# Side-chain edits in a minibinder against a PPC domain-containing protein

The target was a PPC domain-containing protein from the Parcubacteria group.

Target sequence: MQAVQIRNGFFLVFNRGDNLMPALIAFCEQNDVHWGQFTAIGALEDVEIGYYDLQTREYFFKFEQGPFEVASMNGNISEMAGEKPVVHAHTVLSRPDQTLECIGGHLRSARVAFTLEMCLWHVSQPLIRQRDEETGLNLIHIEV

Starting binder sequence: NQFGLEFEVVIFKGELWLKVDDGEGESYYYVVIEDGQKKFYVWHDDELYTFVYDEDDRELYAYDKDDDLVDIIELN

Predicted complex (target, then binder):
């Protein structure tokens, strides 16, 4: 992974073969990014993508080998009660064939296929997750 | 098993899923039909594992990234 500091964050370049989520978490720990927002484009493979079902309160994932073009990736960095940085990301992936078929959802895991280029901004206020009893999710709670 | 996870193969809303429980929560992984086999791909501890479902014996054959068999998991 390569990084350059920008005014209010970092520009990151992930290498082919990087495990995206562990690499991003490690970067955030090493650089004291506790609360952040990011966008990225690039290519992913071996993707674990899914959704949360409110009725069962469970996550459901589908594995897709890829590779895929990353048409969109947006996410945030938050924290939960003294734990490692929590990465929450959604993505839209396009198949690199004549269909350009898109799949999208909650991104849990992926490998960087060629490169992934990310802009990561600091958020200057705490982003703390707390369990929401109505949904069963750990939702961002903003202290005022 | 060597993963420290609980596994179950279930039918949910007419579809085949691998249920994985890490002690803190449960997640469901959709089946991949590949080469006539029912497989599940799961990332665990920064590595991708393949679980091949033997429906008749109710077992999962777990392979690492190098296709080495690392565990056989009995299902209920």
């Amino acid at each position: 992974m390569q990084a350059v500091q920008i005014r209010n964050g970092f520009f990151l370049v992930f290498n082919r073969g990087d495990n995206l989520m562990p690499a991003l978490i490690a970067f955030c720990e090493q650089n004291d990014v506790h609360w952040g927002q990011f966008t990225a484009i690039g290519a992913l493979e071996d993707v674990e993508i899914g959704y949360y079902d409110l009725q069962t309160r469970e996550y459901f994932f589908k594995f897709e080998q890829g590779p895929f073009e990353v048409a969109s990736m947006n996410g945030n960095i938050s924290e939960m009660a003294g734990e490692k940085p929590v990465v929450h990301a959604h993505t839209v992936l396009s198949r690199p064939d004549q269909t350009l078929e898109c799949i999208g959802g909650h991104l849990r895991s992926a490998r960087v296929a060629f490169t992934l280029e990310m802009c990561l901004w600091h958020v200057s206020q705490p982003l703390i997750r707390q369990r929401d009893e109505e949904t069963g999710l750990n939702l961002i709670h903003i202290e005022v | 098993n060597q993963f420290g996870l609980e596994f179950e193969v279930v039918i949910f809303k007419g579809e085949l899923w691998l249920k994985v429980d890490d002690g803190e929560g449960e997640s469901y992984y959709y089946v991949v039909i590949e080469d006539g086999q029912k497989k599940f791909y799961v990332w665990h501890d920064d590595e991708l594992y393949t679980f091949v479902y033997d429906e008749d014996d109710r077992e999962l054959y777990a392979y690492d990234k190098d296709d080495d068999l690392v565990d056989i998991i009995e299902l209920n």

All structures and effects on binding described here were computed, and none has been tested by experiment.

## Candidate 1: Y30L

Binder Y30, on strand 3, formed a backbone hydrogen bond with target F61 and rested against target K62. Replacing it with leucine was predicted to strengthen binding, and the edit was carried forward.

L30 made the same contacts, so they did not explain the gain. They did show that an aromatic ring was not needed to reach target K62.

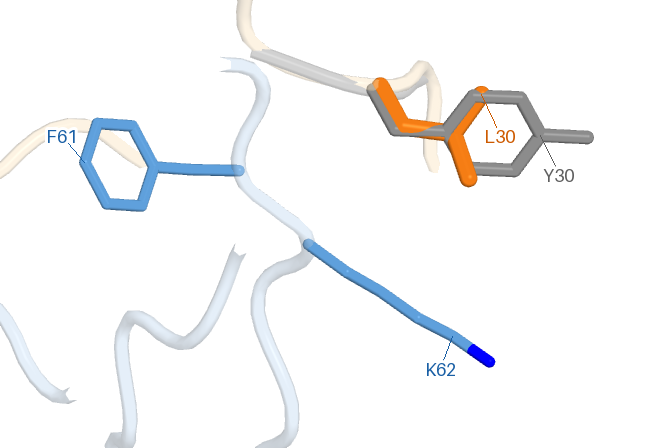
Y30L beside target F61 and K62, with the old side chain in gray, the new one in orange and target residues in blue. Here and below, any dashes link polar atoms that lie close in one sampled model; a bond that most other predictions lack is treated as absent in the text.

## Candidate 2: V42H

On binder strand 5, V42 only grazed target E48. A histidine here was predicted to strengthen binding, making this candidate the best design so far.

H42 hydrogen-bonded to target E48, and the backbone of neighboring binder W43 gained a hydrogen bond to the same residue. A polar side chain is a reasonable neighbor for a carboxylate, but the benefit could also have come from a small adjustment of the strand around W43.

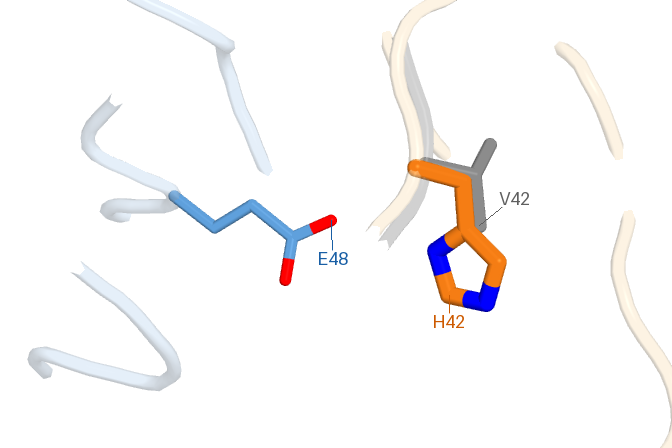
V42H next to target E48.

## Candidate 3: H42I

Binder H42, with its hydrogen bond to target E48, was next changed to isoleucine. Predicted binding stayed about the same, and histidine was retained.

I42 hardly reached target E48, and its side chain could not form a hydrogen bond. Since that loss cost little, the histidine's own bond was probably not the main reason for its advantage over valine.

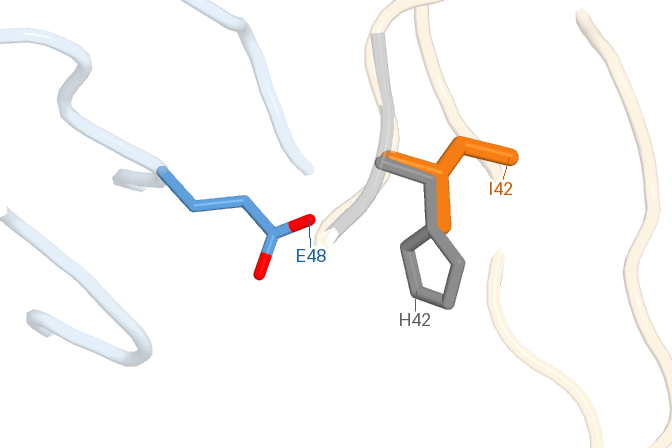
H42I next to target E48.

## Candidate 4: F12W

F12, on binder strand 1, lay against target T56 and F60. Enlarging it to tryptophan had no clear effect on predicted binding, so F12 stayed.

W12 still touched target F60 but no longer met T56. Either aromatic side chain appeared able to cover F60, and the larger ring system found no additional partner.

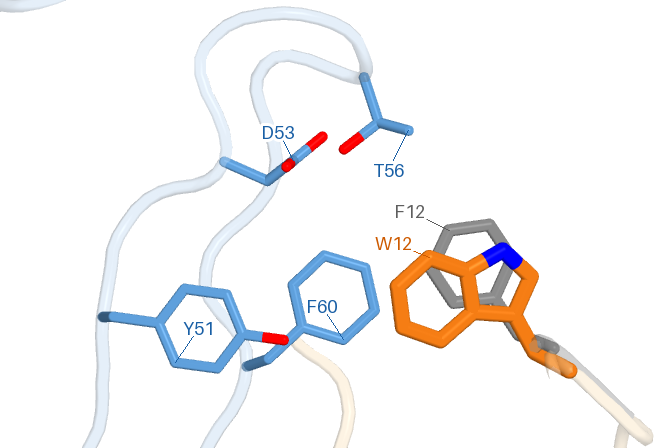
F12W among target Y51, D53, T56 and F60.

## Candidate 5: L48R

Binder L48, on strand 6, sat against target D46 and F63. Arginine in its place was predicted to weaken binding and was not kept.

R48 stayed in contact with target F63 and formed a salt bridge with target D46, while binder W43 picked up a contact with target A110. These gains may have been outweighed by the cost of drawing a charged group out of water into a space that suited leucine. A new salt bridge does not guarantee a net benefit.

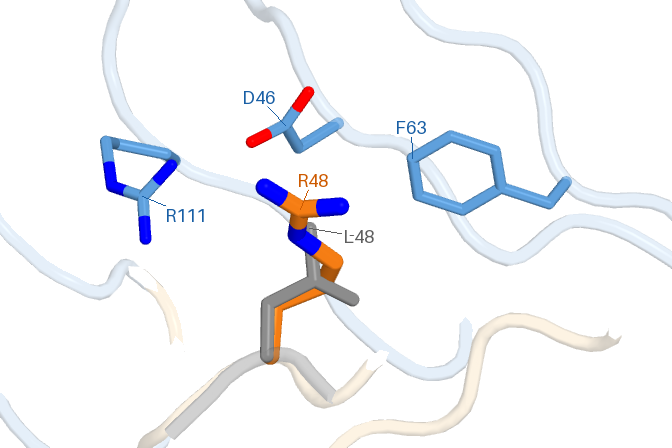
L48R with target D46, F63 and R111.

## Candidate 6: W17Y

On binder strand 2, W17 leaned on target F60. Exchanging it for tyrosine left predicted binding essentially unchanged, and the best design so far kept W17.

Y17 met the same target residue. As at binder position 12, the contact with F60 seemed to tolerate aromatic rings of different sizes.

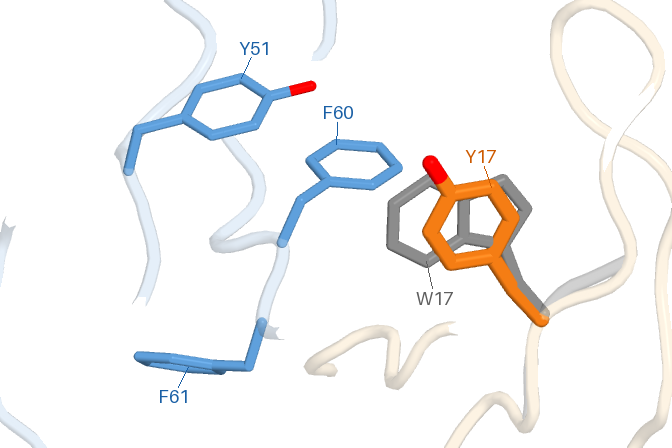
W17Y near target Y51, F60 and F61.

## Candidate 7: Y29F

Binder Y29, on strand 3, lay against target E48 and F61 and hydrogen-bonded to target R108. The edit to phenylalanine, which removed only the hydroxyl group, was predicted to strengthen binding and was adopted.

F29 kept the contacts with target E48 and F61 and now packed against R108. The backbone of binder W43 gained a hydrogen bond to target R108, while binder H42 lost its bond to target E48. Removing the hydroxyl plausibly let the arginine settle against the ring and take a different polar partner. Even a very small edit could thus rearrange contacts on another strand.

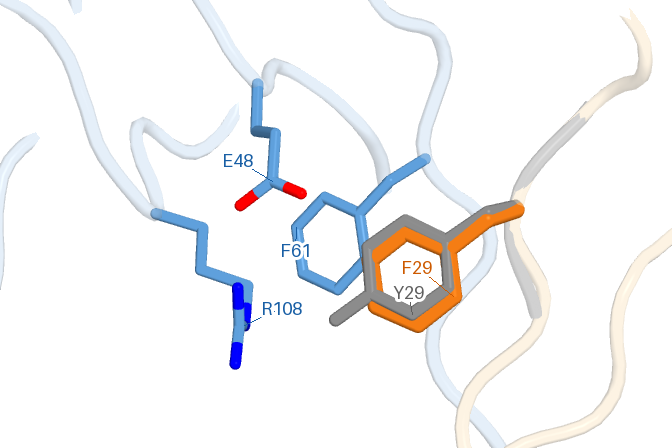
Y29F with target E48, F61 and R108.

## Candidate 8: W17Y

With F29 now in the binder, W17 and its contact with target F60 were tested again by a change to tyrosine. Binding was predicted to be about as strong as before, and tryptophan remained.

Y17 again rested on target F60. The similar result in both backgrounds suggested that this contact did not depend on tryptophan's larger surface.

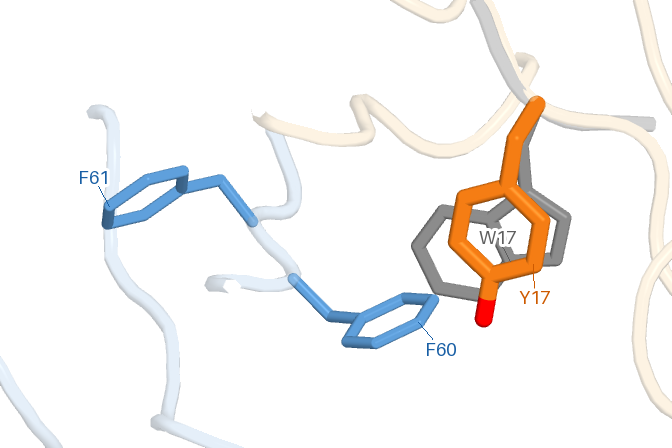
W17Y near target F60 and F61.

## Candidate 9: Y28N

Binder Y28, on strand 3, paired through its backbone with target Y59 and F61. In the best design so far it also touched target E58 and F60 and hydrogen-bonded to E58. Shortening it to asparagine was predicted to strengthen binding, and N28 was carried forward.

N28 preserved the backbone pairing, the hydrogen bond to target E58 and the contact with F60, and it added a hydrogen bond to the backbone of target Y59. Nearby, binder K19 formed a salt bridge with target E58. Binder E26 also came against E58 and made a backbone hydrogen bond with target Y59. The smaller polar side chain probably let the two strands close together over a longer stretch while helping to fasten them.

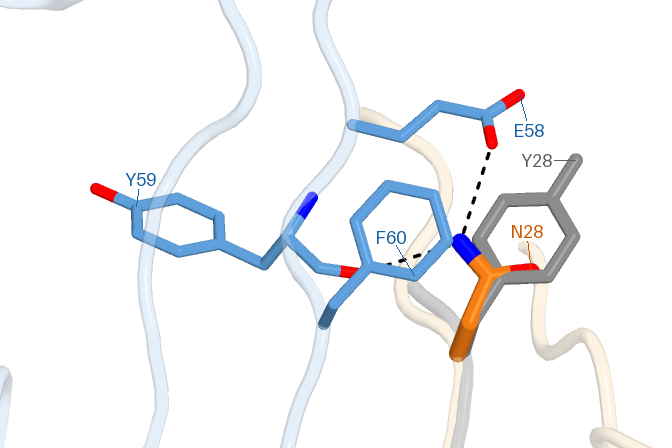
Y28N alongside target E58, Y59 and F60.

## Candidate 10: D46E

Binder D46, in a loop, touched target P22 and hydrogen-bonded through its backbone to target N19. Lengthening it to glutamate made little difference to predicted binding, and the edit was set aside.

E46 reproduced both contacts. The edit preserved the charge, and the hydrogen bond came from the backbone, which likely explained why an extra methylene group mattered so little.

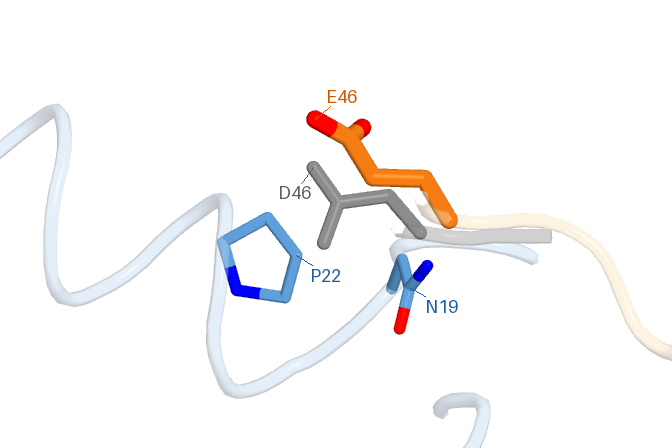
Binder edit D46E beside target N19 and P22.

## Candidate 11: L48P

Proline replaced binder L48, the strand 6 residue lying against target D46 and F63. The change was predicted to weaken binding, so leucine stayed.

P48 lost both contacts and only brushed target R111, although binder W43 gained a contact with target A110. The missing packing was a likely cause. Proline also lacks a backbone NH and fits poorly within most strands, which may have added to the penalty.

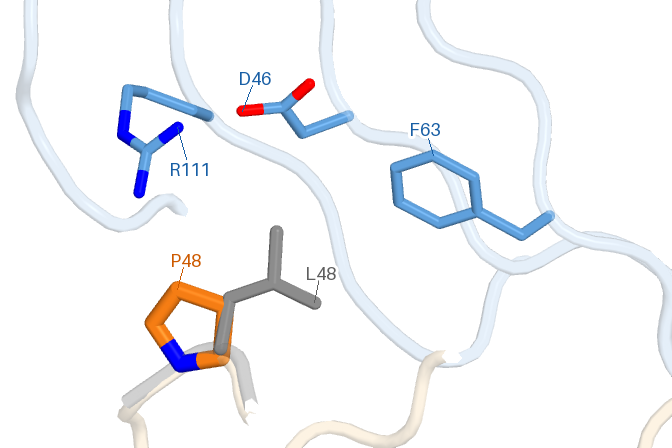
L48P with target D46, F63 and R111.

## Candidate 12: E26I

Binder E26, on strand 3, paired with the backbone of target Y59 and pressed against target E58, bringing like charges close together. Substituting isoleucine was predicted to strengthen binding, and this candidate became the best design so far.

I26 kept both the backbone bond and the packing against target E58. The simplest reading was that a neutral side chain relieved the repulsion while preserving the useful contacts. Isoleucine's branched shape also tends to suit strands.

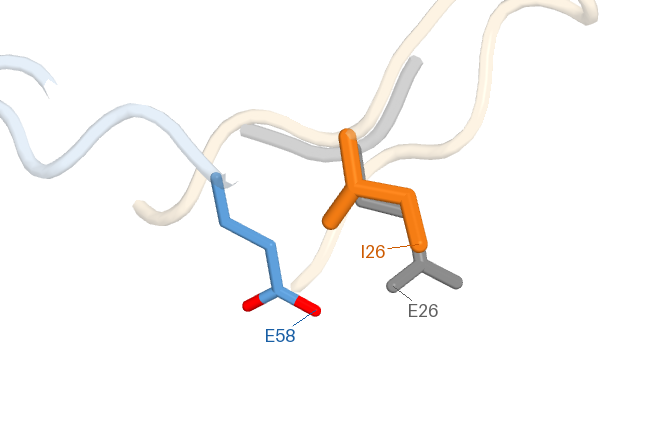
E26I next to target E58.

## Candidate 13: D46E

In the binder carrying I26, loop residue D46 still met target N19 and P22, and it was again changed to glutamate. Predicted binding held roughly level, leaving aspartate in place.

E46 retained the backbone hydrogen bond to target N19 and the contact with P22. This loop position appeared indifferent to the choice between the two acidic residues.

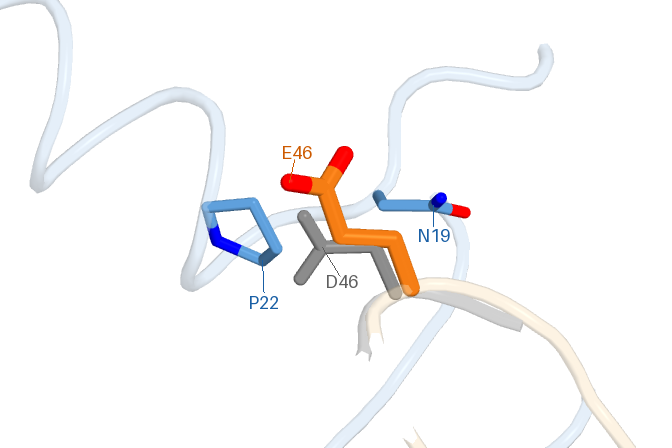
Binder edit D46E with target N19 and P22.

## Candidate 14: L30Y

Binder L30, backbone-bonded to target F61 and touching target K62, was returned to tyrosine. The reversal was predicted neither to strengthen nor to weaken binding appreciably, and L30 was kept.

Y30 made the same contacts as leucine. The advantage of leucine in the starting background was therefore no longer evident. It may have depended on the surrounding residues, several of which had since changed, but the contacts offered no explanation.

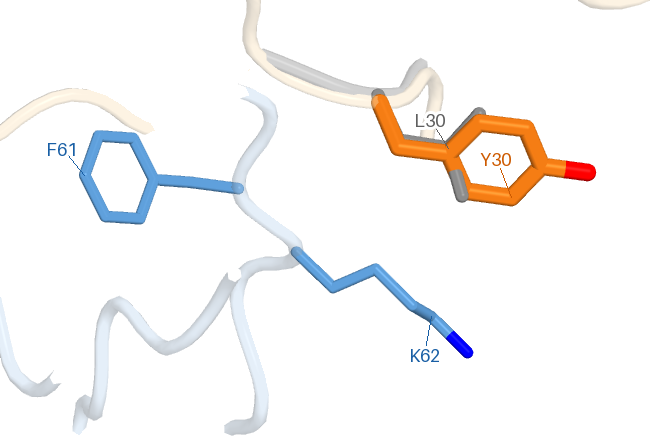
L30Y beside target F61 and K62.

## Candidate 15: L48F

Binder L48, in contact with target D46 and F63, was exchanged for phenylalanine. This edit was predicted to weaken binding and was dropped.

F48 touched target F63 but lost target D46. Hydrophobic character alone was evidently not enough. Taken with the arginine and proline results, this suggested that leucine's size and shape fitted the site better than a flat, rigid ring did.

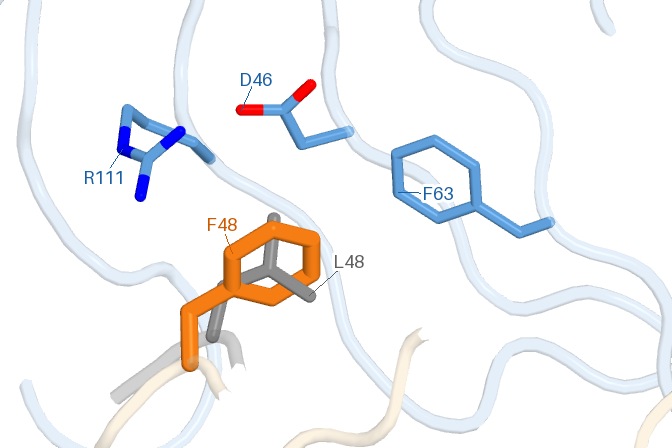
L48F with target D46, F63 and R111.

## Candidate 16: I26V

Binder I26 rested on target E58 and shared a backbone hydrogen bond with target Y59. Trimming it to valine left predicted binding about where it was, so isoleucine stayed.

V26 maintained both interactions. Valine is also neutral and favors strands, so the result supported the idea that removing the negative charge had mattered more than the exact length of the replacement.

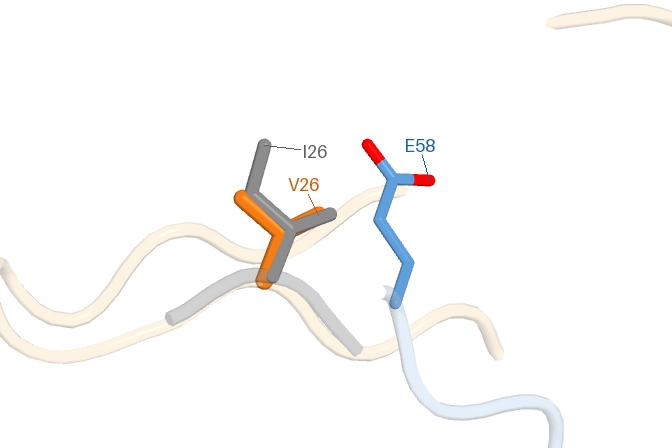
I26V next to target E58.

## Candidate 17: N28V

Besides pairing with target Y59 and F61 and touching F60, binder N28 hydrogen-bonded through its side chain to target E58 and the backbone of Y59. Valine at this position was predicted to weaken binding greatly, and N28 was retained.

V28 kept the backbone pairing and lay against target E58 and F60, but the side-chain hydrogen bonds were gone. Small size alone therefore seemed not to explain asparagine's advantage. Tyrosine was bulky but could bond to E58, valine was compact but nonpolar, and asparagine combined compactness with an amide that reached the target backbone.

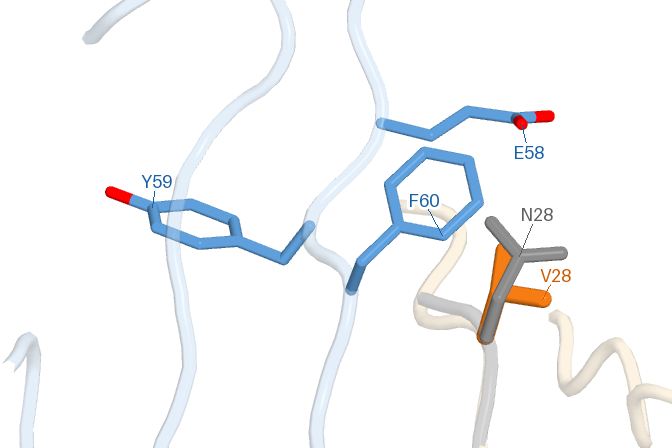
N28V alongside target E58, Y59 and F60.

## The final design: E26I+Y28N+Y29F+Y30L+V42H

The best design overall was candidate 12. Together, its edits were predicted to strengthen binding by a large margin over the starting design, and its interface was modeled with confidence.

Final binder sequence: NQFGLEFEVVIFKGELWLKVDDGEGISNFLVVIEDGQKKFYHWHDDELYTFVYDEDDRELYAYDKDDDLVDIIELN

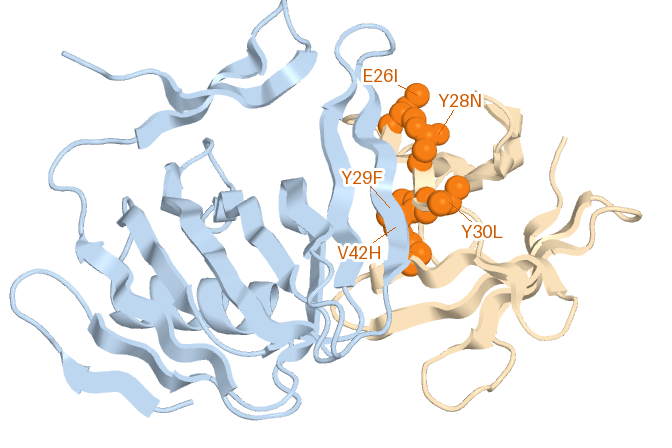
The final complex, with the target in pale blue, the binder in pale orange and the side chains that differ from the start as orange spheres.

## What this target wants from a binder

The predictions favored a binder whose strand 3 paired, backbone to backbone, with target Y59 and F61. Along that strand, the clearest preference was for asparagine at position 28, bonding to target E58 and the backbone of Y59. Binder position 26 did best with a neutral, branched residue, either isoleucine or valine, while binder K19 supplied an opposite charge for target E58. Phenylalanine was preferred to tyrosine at binder position 29, against target E48, F61 and R108. Leucine's advantage at position 30 appeared only in the starting background.

Around this strand, binder F12 and W17 covered target F60, and each tolerated the other aromatic residue tried. Binder Y41 and L48 covered target F63, with leucine favored over every alternative tested at position 48. Binder W43 contacted target N19, D46, E48, R108, S109 and R111, although it was never edited, so its role, like those of K19 and Y41, was inferred from contacts alone. Histidine and isoleucine served about equally at binder position 42, as did aspartate and glutamate at position 46.

The models argued against a negative charge at binder position 26, against arginine, proline or phenylalanine at position 48, and most strongly against trading the hydrogen-bonding amide at position 28 for nonpolar valine.